User: The target is an SCP2 domain-containing protein from Fictibacillus, and the binder is a nanobody.

Target sequence: MLNVSFWENQIARSPYLPLFGIRERPTFHIESERTVIIRYKEGTVPMKISISGDSRDLSLLFEGKEKLSKLLRESRIEFDGAFKQRLKWEAVLFLASQWEELKTTVLFSK

Starting nanobody: QVQLVEYGGGSVQAGGYLRLSCVASGSTFSINVMGWYRQAPGKERELVASITSGGITNYADSVKGRFTISRDNAKNTVYLQMNSLKPEDTAVYYCAALRYYYDIRIYWGQGTQVTVSS

Predicted structure:
């Protein structure tokens, strides 16, 4: 089962999201049992991408355990969107899982 | 490896100004975005301003019209001009650099203290 609400909340909490020009909370929607639609804004410009795959691979991607480019190269997911948005969202998704680890390291190591 | 060093922090009276700079060194090719975050005691780190290599800027609402970010790509340096400073601007200011075309890395400076007294 796709846990879209969990992934949306995890991404929305990322402190890195504004650095990509995404200041408003993105919305995640399941169009089918295997397709996640992400709607967001860059500045005031509405944007849309979609990512399709089985639930295992989508979970690996959205939890930052596997990069979007690797899953695409292995034909495990499909991405619909501009190439620039693909690179951006690969970074967004990968970095979102890193923030909690980085935050903990900085706080305790100082 | 990229190292970020902040300059220009300090203490100033409300209504004053400061200019921060951040110099990136090391493997600085293809840094996509540079910016400034700040963290006040007891608060989460927040984006203040960012600028892409193409010059596209983004500002937190709380600093729009008062702060200006600019970038010298040849020197891999980002600047933050802070005008009309308020006590609420008191924080540690951190430089950040984001690269995501060849690898996905975010780099942080060690921070510089800005203190605005009334």
């Amino acid at each position: 089962m796709l846990n879209v609400s969990f992934w949306e909340n995890q991404i929305a909490r990322s402190p890195y999201l504004p650095l990509f020009g995404i200041r408003e909370r993105p919305t995640f929607h399941i169009e089918s049992e295997r397709t996640v639609i992400i709607r967001y804004k860059e500045g005031t410009v509405p944007m849309k991408i979609s990512i399709s795959g089985d639930s295992r691979d989508l979970s690996l991607l959205f939890e930052g355990k596997e990069k979007l480019s690797k899953l695409l190269r292995e034909s495990r997911i499909e991405f619909d969107g501009a190439f620039k948005q693909r690179l951006k969202w690969e970074a967004v998704l990968f970095l979102a899982s890193q923030w909690e680890e980085l935050k903990t390291t900085v706080l305790f190591s100082k | 490896q990229v190292q970020l060093v902040e300059y220009g922090g300090g203490s100033v009276q409300a209504g004053g100004y400061l200019r921060l700079s951040c110099v990136a060194s090391g493997s600085t090719f293809s840094i996509n975005v540079m910016g400034w975050y700040r963290q006040a005691p007891g608060k989460e780190r927040e984006l203040v301003a960012s600028i892409t290599s193409g010059g596209i800027t983004n500002y937190a609402d709380s600093v729009k019209g008062r702060f200006t970010i600019s970038r010298d790509n040849a020197k891999n340096t980002v600047y933050l001009q802070m005008n009309s400073l308020k006590p609420e601007d008191t924080a540690v200011y951190y430089c950040a650099a984001l690269r995501y075309y060849y690898d996905i890395r975010i780099y942080w400076g060690q921070g510089t203290q800005v203190t605005v007294s009334s």

How does this design sit on the target?

Expert: It lies mostly against helices. With each chain numbered sequentially, not by an antibody scheme, the binder's Val33, Tyr37, Leu47 and Leu98 gather around target Leu19. Binder Tyr37 and Asn58 hydrogen-bond to the backbone of target Pro15 and Pro18, respectively. From the CDR3 loop, Tyr100, Tyr101 and Ile104 cover the target helix around Ala91, while Ile106 joins framework Trp108 against target Tyr16.

All structures and binding effects here are computed estimates, with no experimental test behind them. Each mutant is made from, and compared with, the best design so far, called the incumbent.

User: What does I104Y do?

Expert: Ile104 in CDR3 touches target Lys67, Glu90, Ala91, Phe94 and Leu95. With tyrosine there, predicted affinity falls sharply. No reliable binding arrangement emerges, possibly because the ring is too bulky for the space isoleucine occupies.

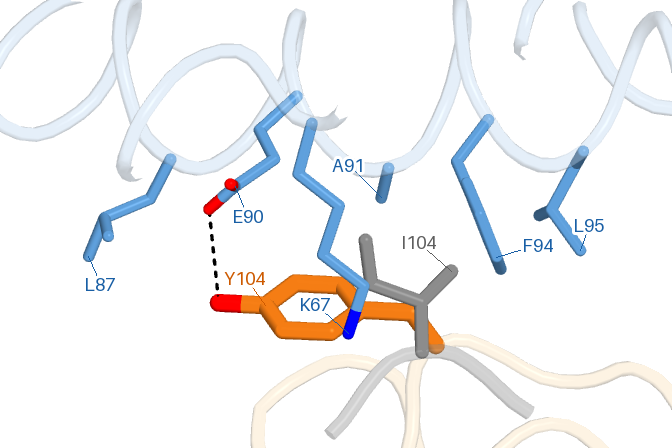
I104Y is shown with the old side chain gray, the new one orange, and target Lys67, Leu87, Glu90, Ala91, Phe94 and Leu95 blue. These views use one predicted model apiece and draw its polar contacts as dashes; a bond that most other predictions lack is treated as absent in the text.

User: And L98R?

Expert: Leu98, also in CDR3, rests on target Leu19 and Phe20. The mutant is a far poorer predicted binder, and its placement is uncertain. A long, charged side chain probably suits this hydrophobic patch badly.

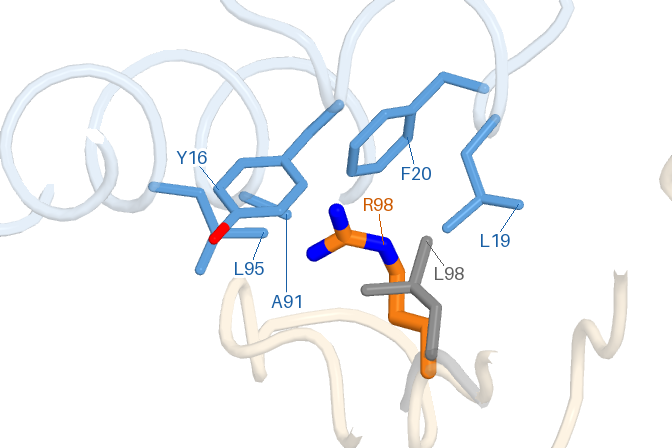
L98R is overlaid on the earlier pose, with target Tyr16, Leu19, Phe20, Ala91 and Leu95.

User: What about L98F?

Expert: This keeps a hydrophobic residue where leucine meets target Leu19 and Phe20. It underperforms badly in silico, with no dependable pose. Hydrophobicity alone seems insufficient, as a rigid ring may not fit where leucine does.

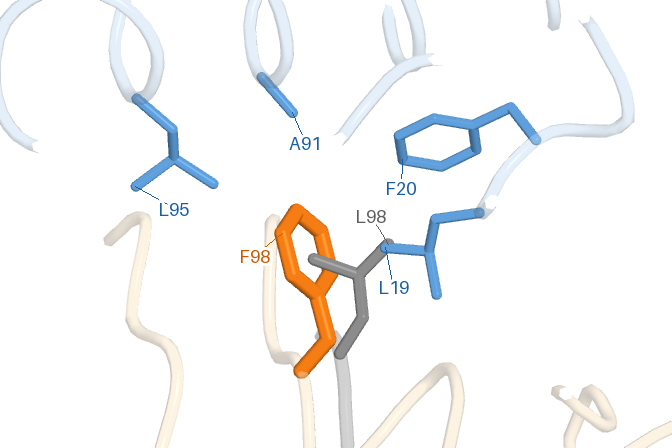
L98F appears beside target Leu19, Phe20, Ala91 and Leu95.

User: How does I104S fare?

Expert: A small polar residue replaces the isoleucine lying against target Ala91, Phe94 and their neighbors. Predicted affinity drops steeply, and the binder cannot be placed with confidence. Taken with the tyrosine result, this suggests that the site needs a medium-sized nonpolar side chain.

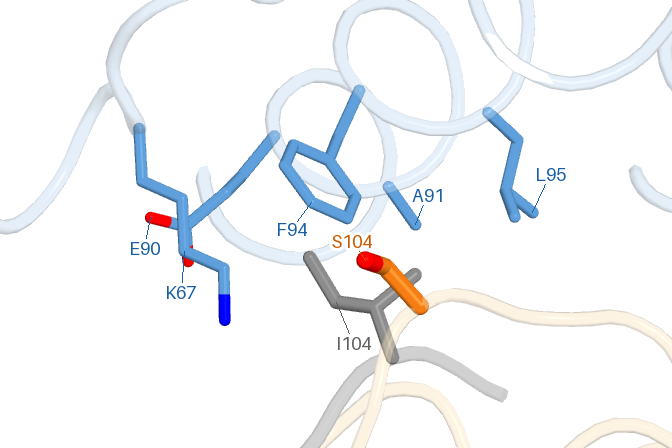
I104S is overlaid on the earlier pose, with target Lys67, Glu90, Ala91, Phe94 and Leu95.

User: What happens with I106Y?

Expert: Ile106 in CDR3 leans on target Tyr16. Tyrosine makes a much poorer predicted binder. There is no trustworthy structure to inspect, but another aromatic ring may crowd this spot.

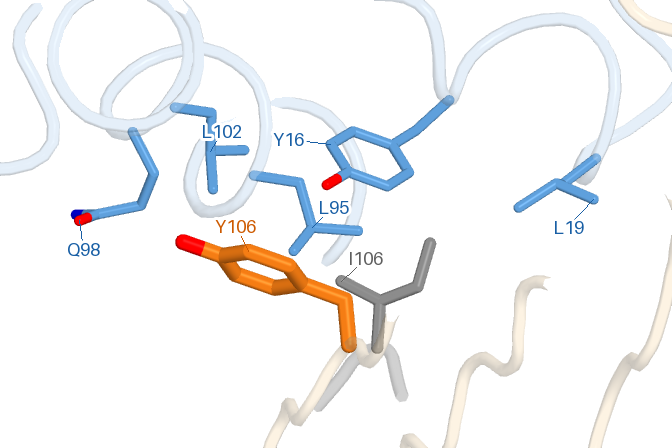
I106Y is shown among target Tyr16, Leu19, Leu95, Gln98 and Leu102.

User: And L98D?

Expert: Aspartate takes leucine's place beside target Leu19 and Phe20. This mutant underperforms severely in silico and has no convincing pose. Burying a carboxylate among nonpolar groups would strip away its water without supplying a partner, which is the likely problem.

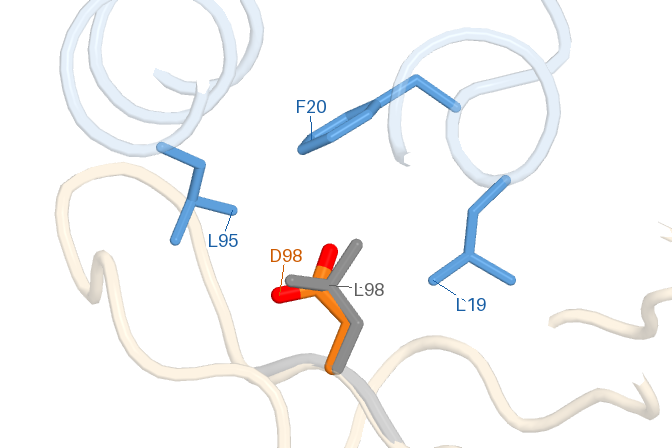
L98D is overlaid on the earlier pose, with target Leu19, Phe20 and Leu95.

User: What does Y59E change?

Expert: Tyr59 in CDR2 only grazes target Arg23. With glutamate, predicted affinity rises, and this mutant becomes the incumbent. Glu59 is just as marginal to the interface, so the contacts do not explain the gain. Longer-range attraction to the positive arginine is one possibility.

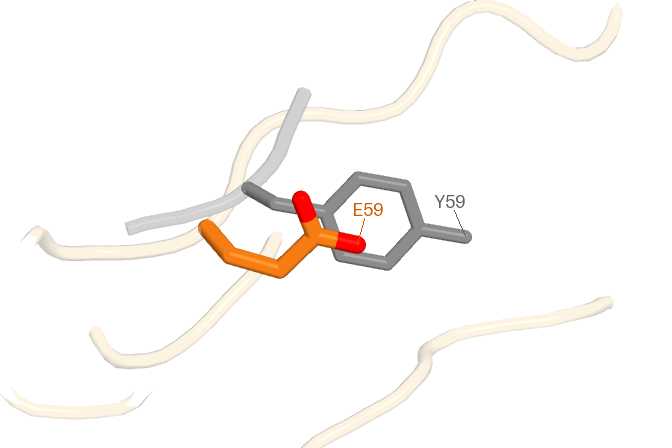
Y59E is shown with no target residue near enough to be drawn.

User: How about I106L on that background?

Expert: The isoleucine against target Tyr16 becomes its isomer. Predicted affinity is essentially unchanged, so the incumbent keeps isoleucine. Leu106 holds the same contact, and binder Leu98 now reaches target Leu95. The similar size and chemistry probably make the swap tolerable.

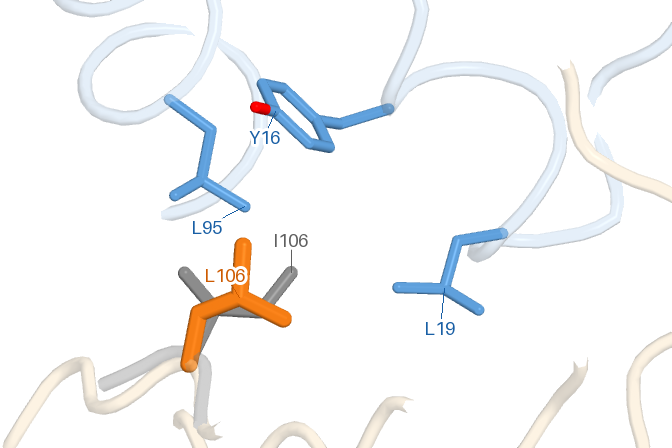
I106L appears with target Tyr16, Leu19 and Leu95.

User: What about S50Y?

Expert: Ser50 in CDR2 makes only faint contact with target Pro18 and Leu19. The mutant is a far poorer predicted binder. Tyrosine does press against both residues, and binder Arg45 meets target Val106, but binder Asn58 loses its hydrogen bond to the target's Pro18 backbone. The added bulk may disturb the neighboring fit.

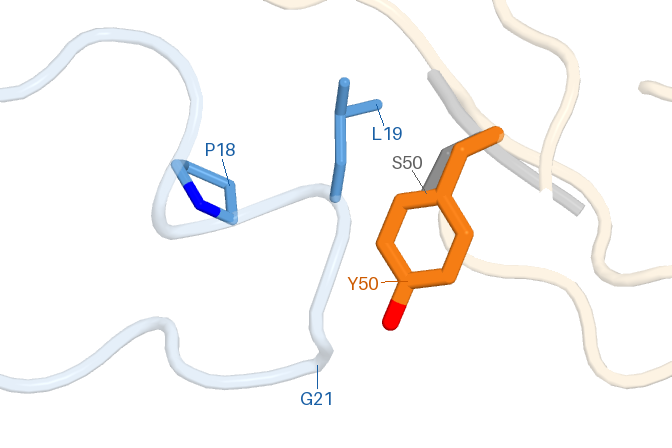
S50Y is shown beside target Pro18, Leu19 and Gly21.

User: And V33L?

Expert: Val33 in CDR1 sits against target Leu19. With leucine, predicted affinity falls. The longer side chain also reaches target Phe20, binder Asp103 forms a salt bridge with target Lys67, and binder Trp108 meets target Trp99, while binder Asn58 leaves target Arg23. These mostly added contacts do not account for the decline, though leucine may be too large to sit comfortably.

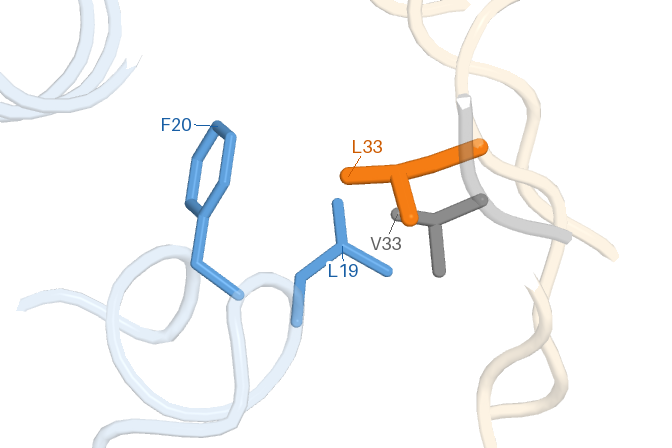
V33L appears next to target Leu19 and Phe20.

User: What does S50Q do?

Expert: A longer polar side chain replaces the serine that skims target Pro18 and Leu19. The mutant underperforms heavily in silico, and its position on the target is unresolved. As with tyrosine, lack of room is a plausible cause.

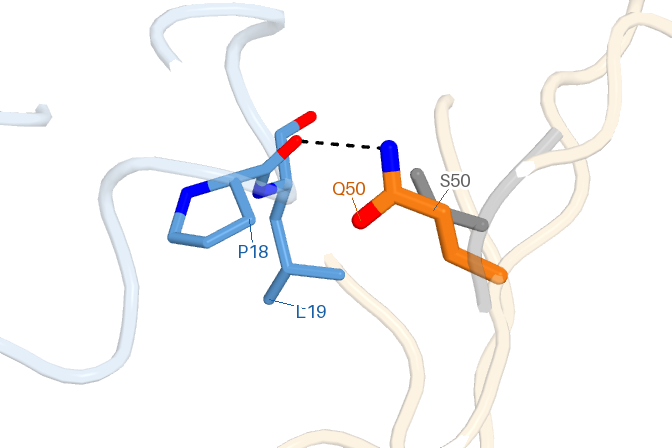
S50Q is shown with target Pro18 and Leu19.

User: How does L98A fare?

Expert: This trims the leucine on target Leu19 and Phe20 to a methyl group. The result is a poorer predicted binder, though less drastically so than the other substitutions here. Ala98 keeps only target Leu19, and the pose shifts. Some contacts form, including binder Ala96 with target Leu19, but among the losses are binder Asn58's hydrogen bond and binder Tyr100's contact with target Leu87. Leucine's bulk probably helps seat the whole nanobody.

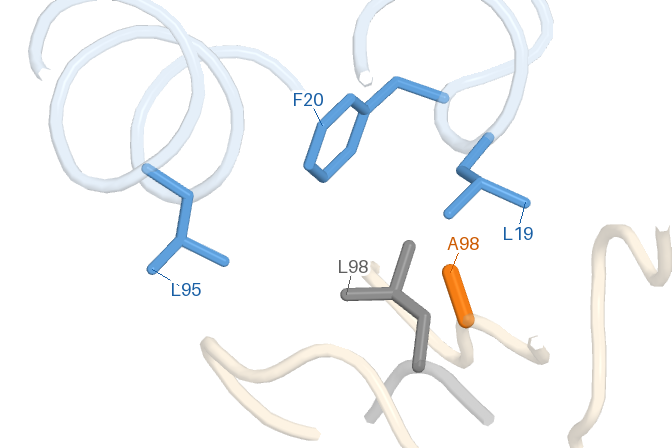
L98A appears with target Leu19, Phe20 and Leu95.

User: And S50T?

Expert: Threonine adds one methyl group to the serine at the fringe of target Pro18 and Leu19. Predicted affinity falls a long way. Thr50 contacts target Leu19, but binder Leu47 loses that contact, and binder Asn58 loses its hydrogen bond to target Pro18. Even a little extra volume seems too much here.

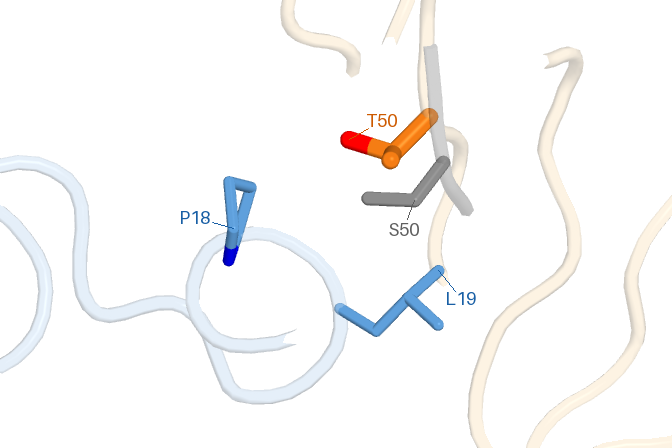
S50T is shown beside target Pro18 and Leu19.

User: What happens with V33S?

Expert: The valine on target Leu19 becomes smaller and polar. This is a better predicted binder, so the incumbent now carries V33S and Y59E. Ser33 still touches target Leu19 and also hydrogen-bonds to its backbone. Binder Ser50 gains a hydrogen bond to the target's Pro18 backbone and a contact with Leu19, which binder Leu47 gives up, and binder Ile56 meets target Gly21. A small hydroxyl-bearing residue probably lets this face settle against the target's main chain.

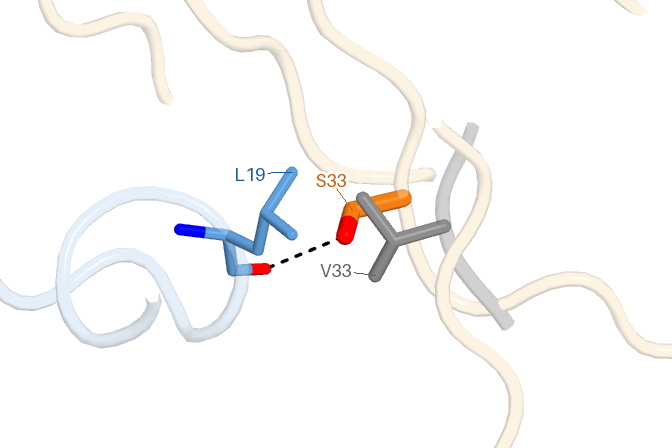
V33S appears next to target Leu19.

User: What does L98R do in this incumbent?

Expert: Leu98 still lies on target Leu19 and Phe20. Arginine again underperforms by a wide margin in silico, leaving no credible pose. The patch seems no more able to accommodate a charge than before.

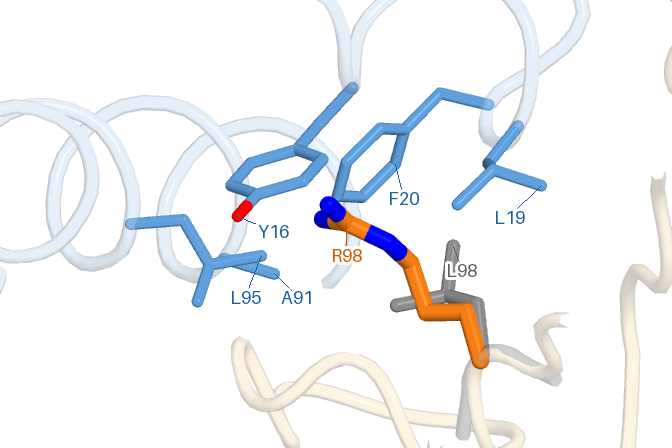
L98R is overlaid on the earlier pose, with target Tyr16, Leu19, Phe20, Ala91 and Leu95.

User: And I106L in this incumbent?

Expert: Here Ile106 touches target Tyr16, Leu19 and Leu95. The mutant outperforms the incumbent in silico and replaces it, adding I106L to V33S and Y59E. Leu106 itself contacts only target Tyr16, but the binder's Tyr37, Leu98 and Tyr101 gain contacts with target Tyr16, Leu95 and Lys84, respectively. The benefit may come from how these other residues settle. Since the same substitution is neutral without V33S, its value appears to depend on the background.

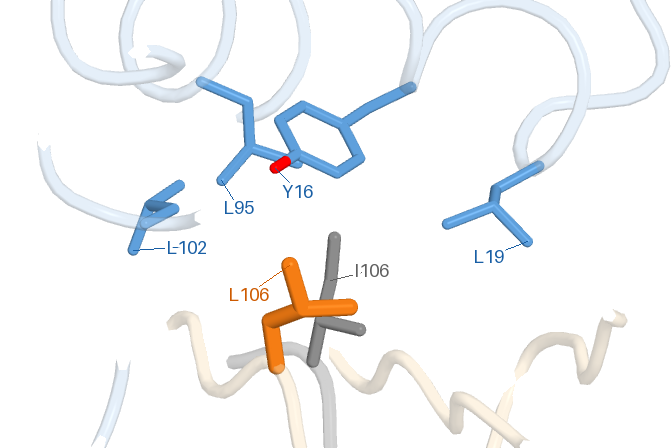
I106L is shown among target Tyr16, Leu19, Leu95 and Leu102.

User: How about N58L?

Expert: Asn58 in CDR2 now rests against target Pro18 and Arg23, without its original hydrogen bond. Predicted affinity holds about level, and the incumbent stays. Leucine keeps both contacts and adds target Ile22, which suggests that the amide is dispensable in this background and that extra nonpolar contact here brings little.

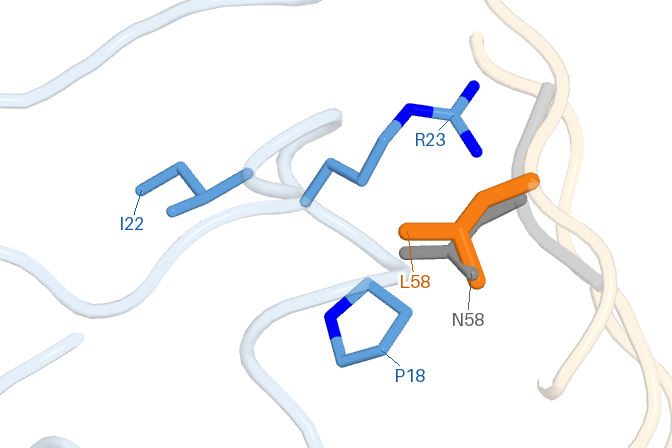
N58L appears with target Pro18, Ile22 and Arg23.

User: What does Y100L do?

Expert: Tyr100 in CDR3 spans target Phe20, Leu87, Lys88 and Ala91. Leucine gives a much poorer predicted binder. It retains only target Phe20, and the contacts that binder Tyr37, Leu98 and Tyr101 gain with I106L disappear. Tyrosine's reach is probably needed to bridge the two target helices.

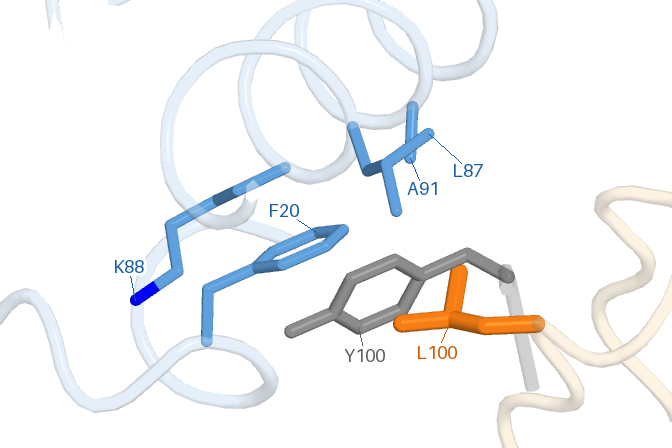
Y100L is shown with target Phe20, Leu87, Lys88 and Ala91.

User: Which design is best overall?

Expert: The incumbent with V33S, Y59E and I106L is a far better predicted binder than the starting design, and its interface is modeled with confidence.

Its sequence is: QVQLVEYGGGSVQAGGYLRLSCVASGSTFSINSMGWYRQAPGKERELVASITSGGITNEADSVKGRFTISRDNAKNTVYLQMNSLKPEDTAVYYCAALRYYYDIRLYWGQGTQVTVSS

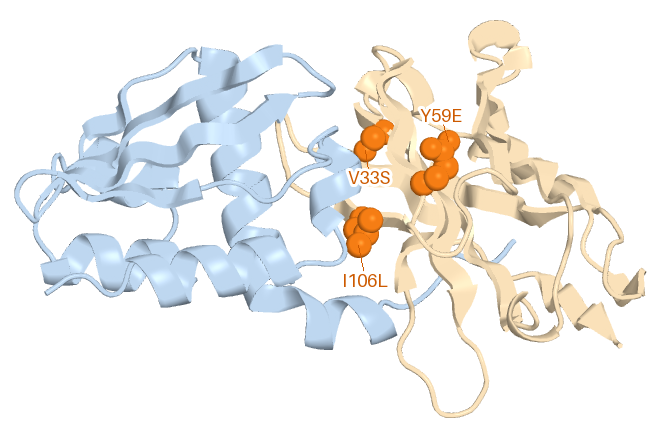
The whole final complex is shown with the target pale blue, the binder pale orange, and the V33S, Y59E and I106L side chains as orange spheres.

User: So what does this target want from a binder?

Expert: The predictions favor closely fitted hydrophobic side chains in CDR3: Leu98 against target Leu19, Phe20 and Leu95, Tyr100 reaching from target Phe20 to the helix around Leu87, and Ile104 against target Glu90, Ala91 and Phe94. At binder position 106, they favor an aliphatic residue on target Tyr16, with leucine ahead once Ser33 is present. Framework Tyr37 and Trp108 add packing and hydrogen bonds to the target backbone, although no mutant tests them.

Beside target Pro18 and Leu19, the predictions prefer serines at binder positions 33 and 50, small enough to fit and able to hydrogen-bond to the main chain. Toward the edge, binder position 58 accepts asparagine or leucine, and glutamate is favored over tyrosine at 59 for uncertain reasons.

On the binder, they argue against a charge, an aromatic ring or a much shorter side chain at 98, tyrosine or serine at 104, tyrosine at 106, leucine at 100, and added bulk at 33 or 50. Extra contacts alone are a poor guide, since predicted affinity can fall even as a larger side chain touches more of the target.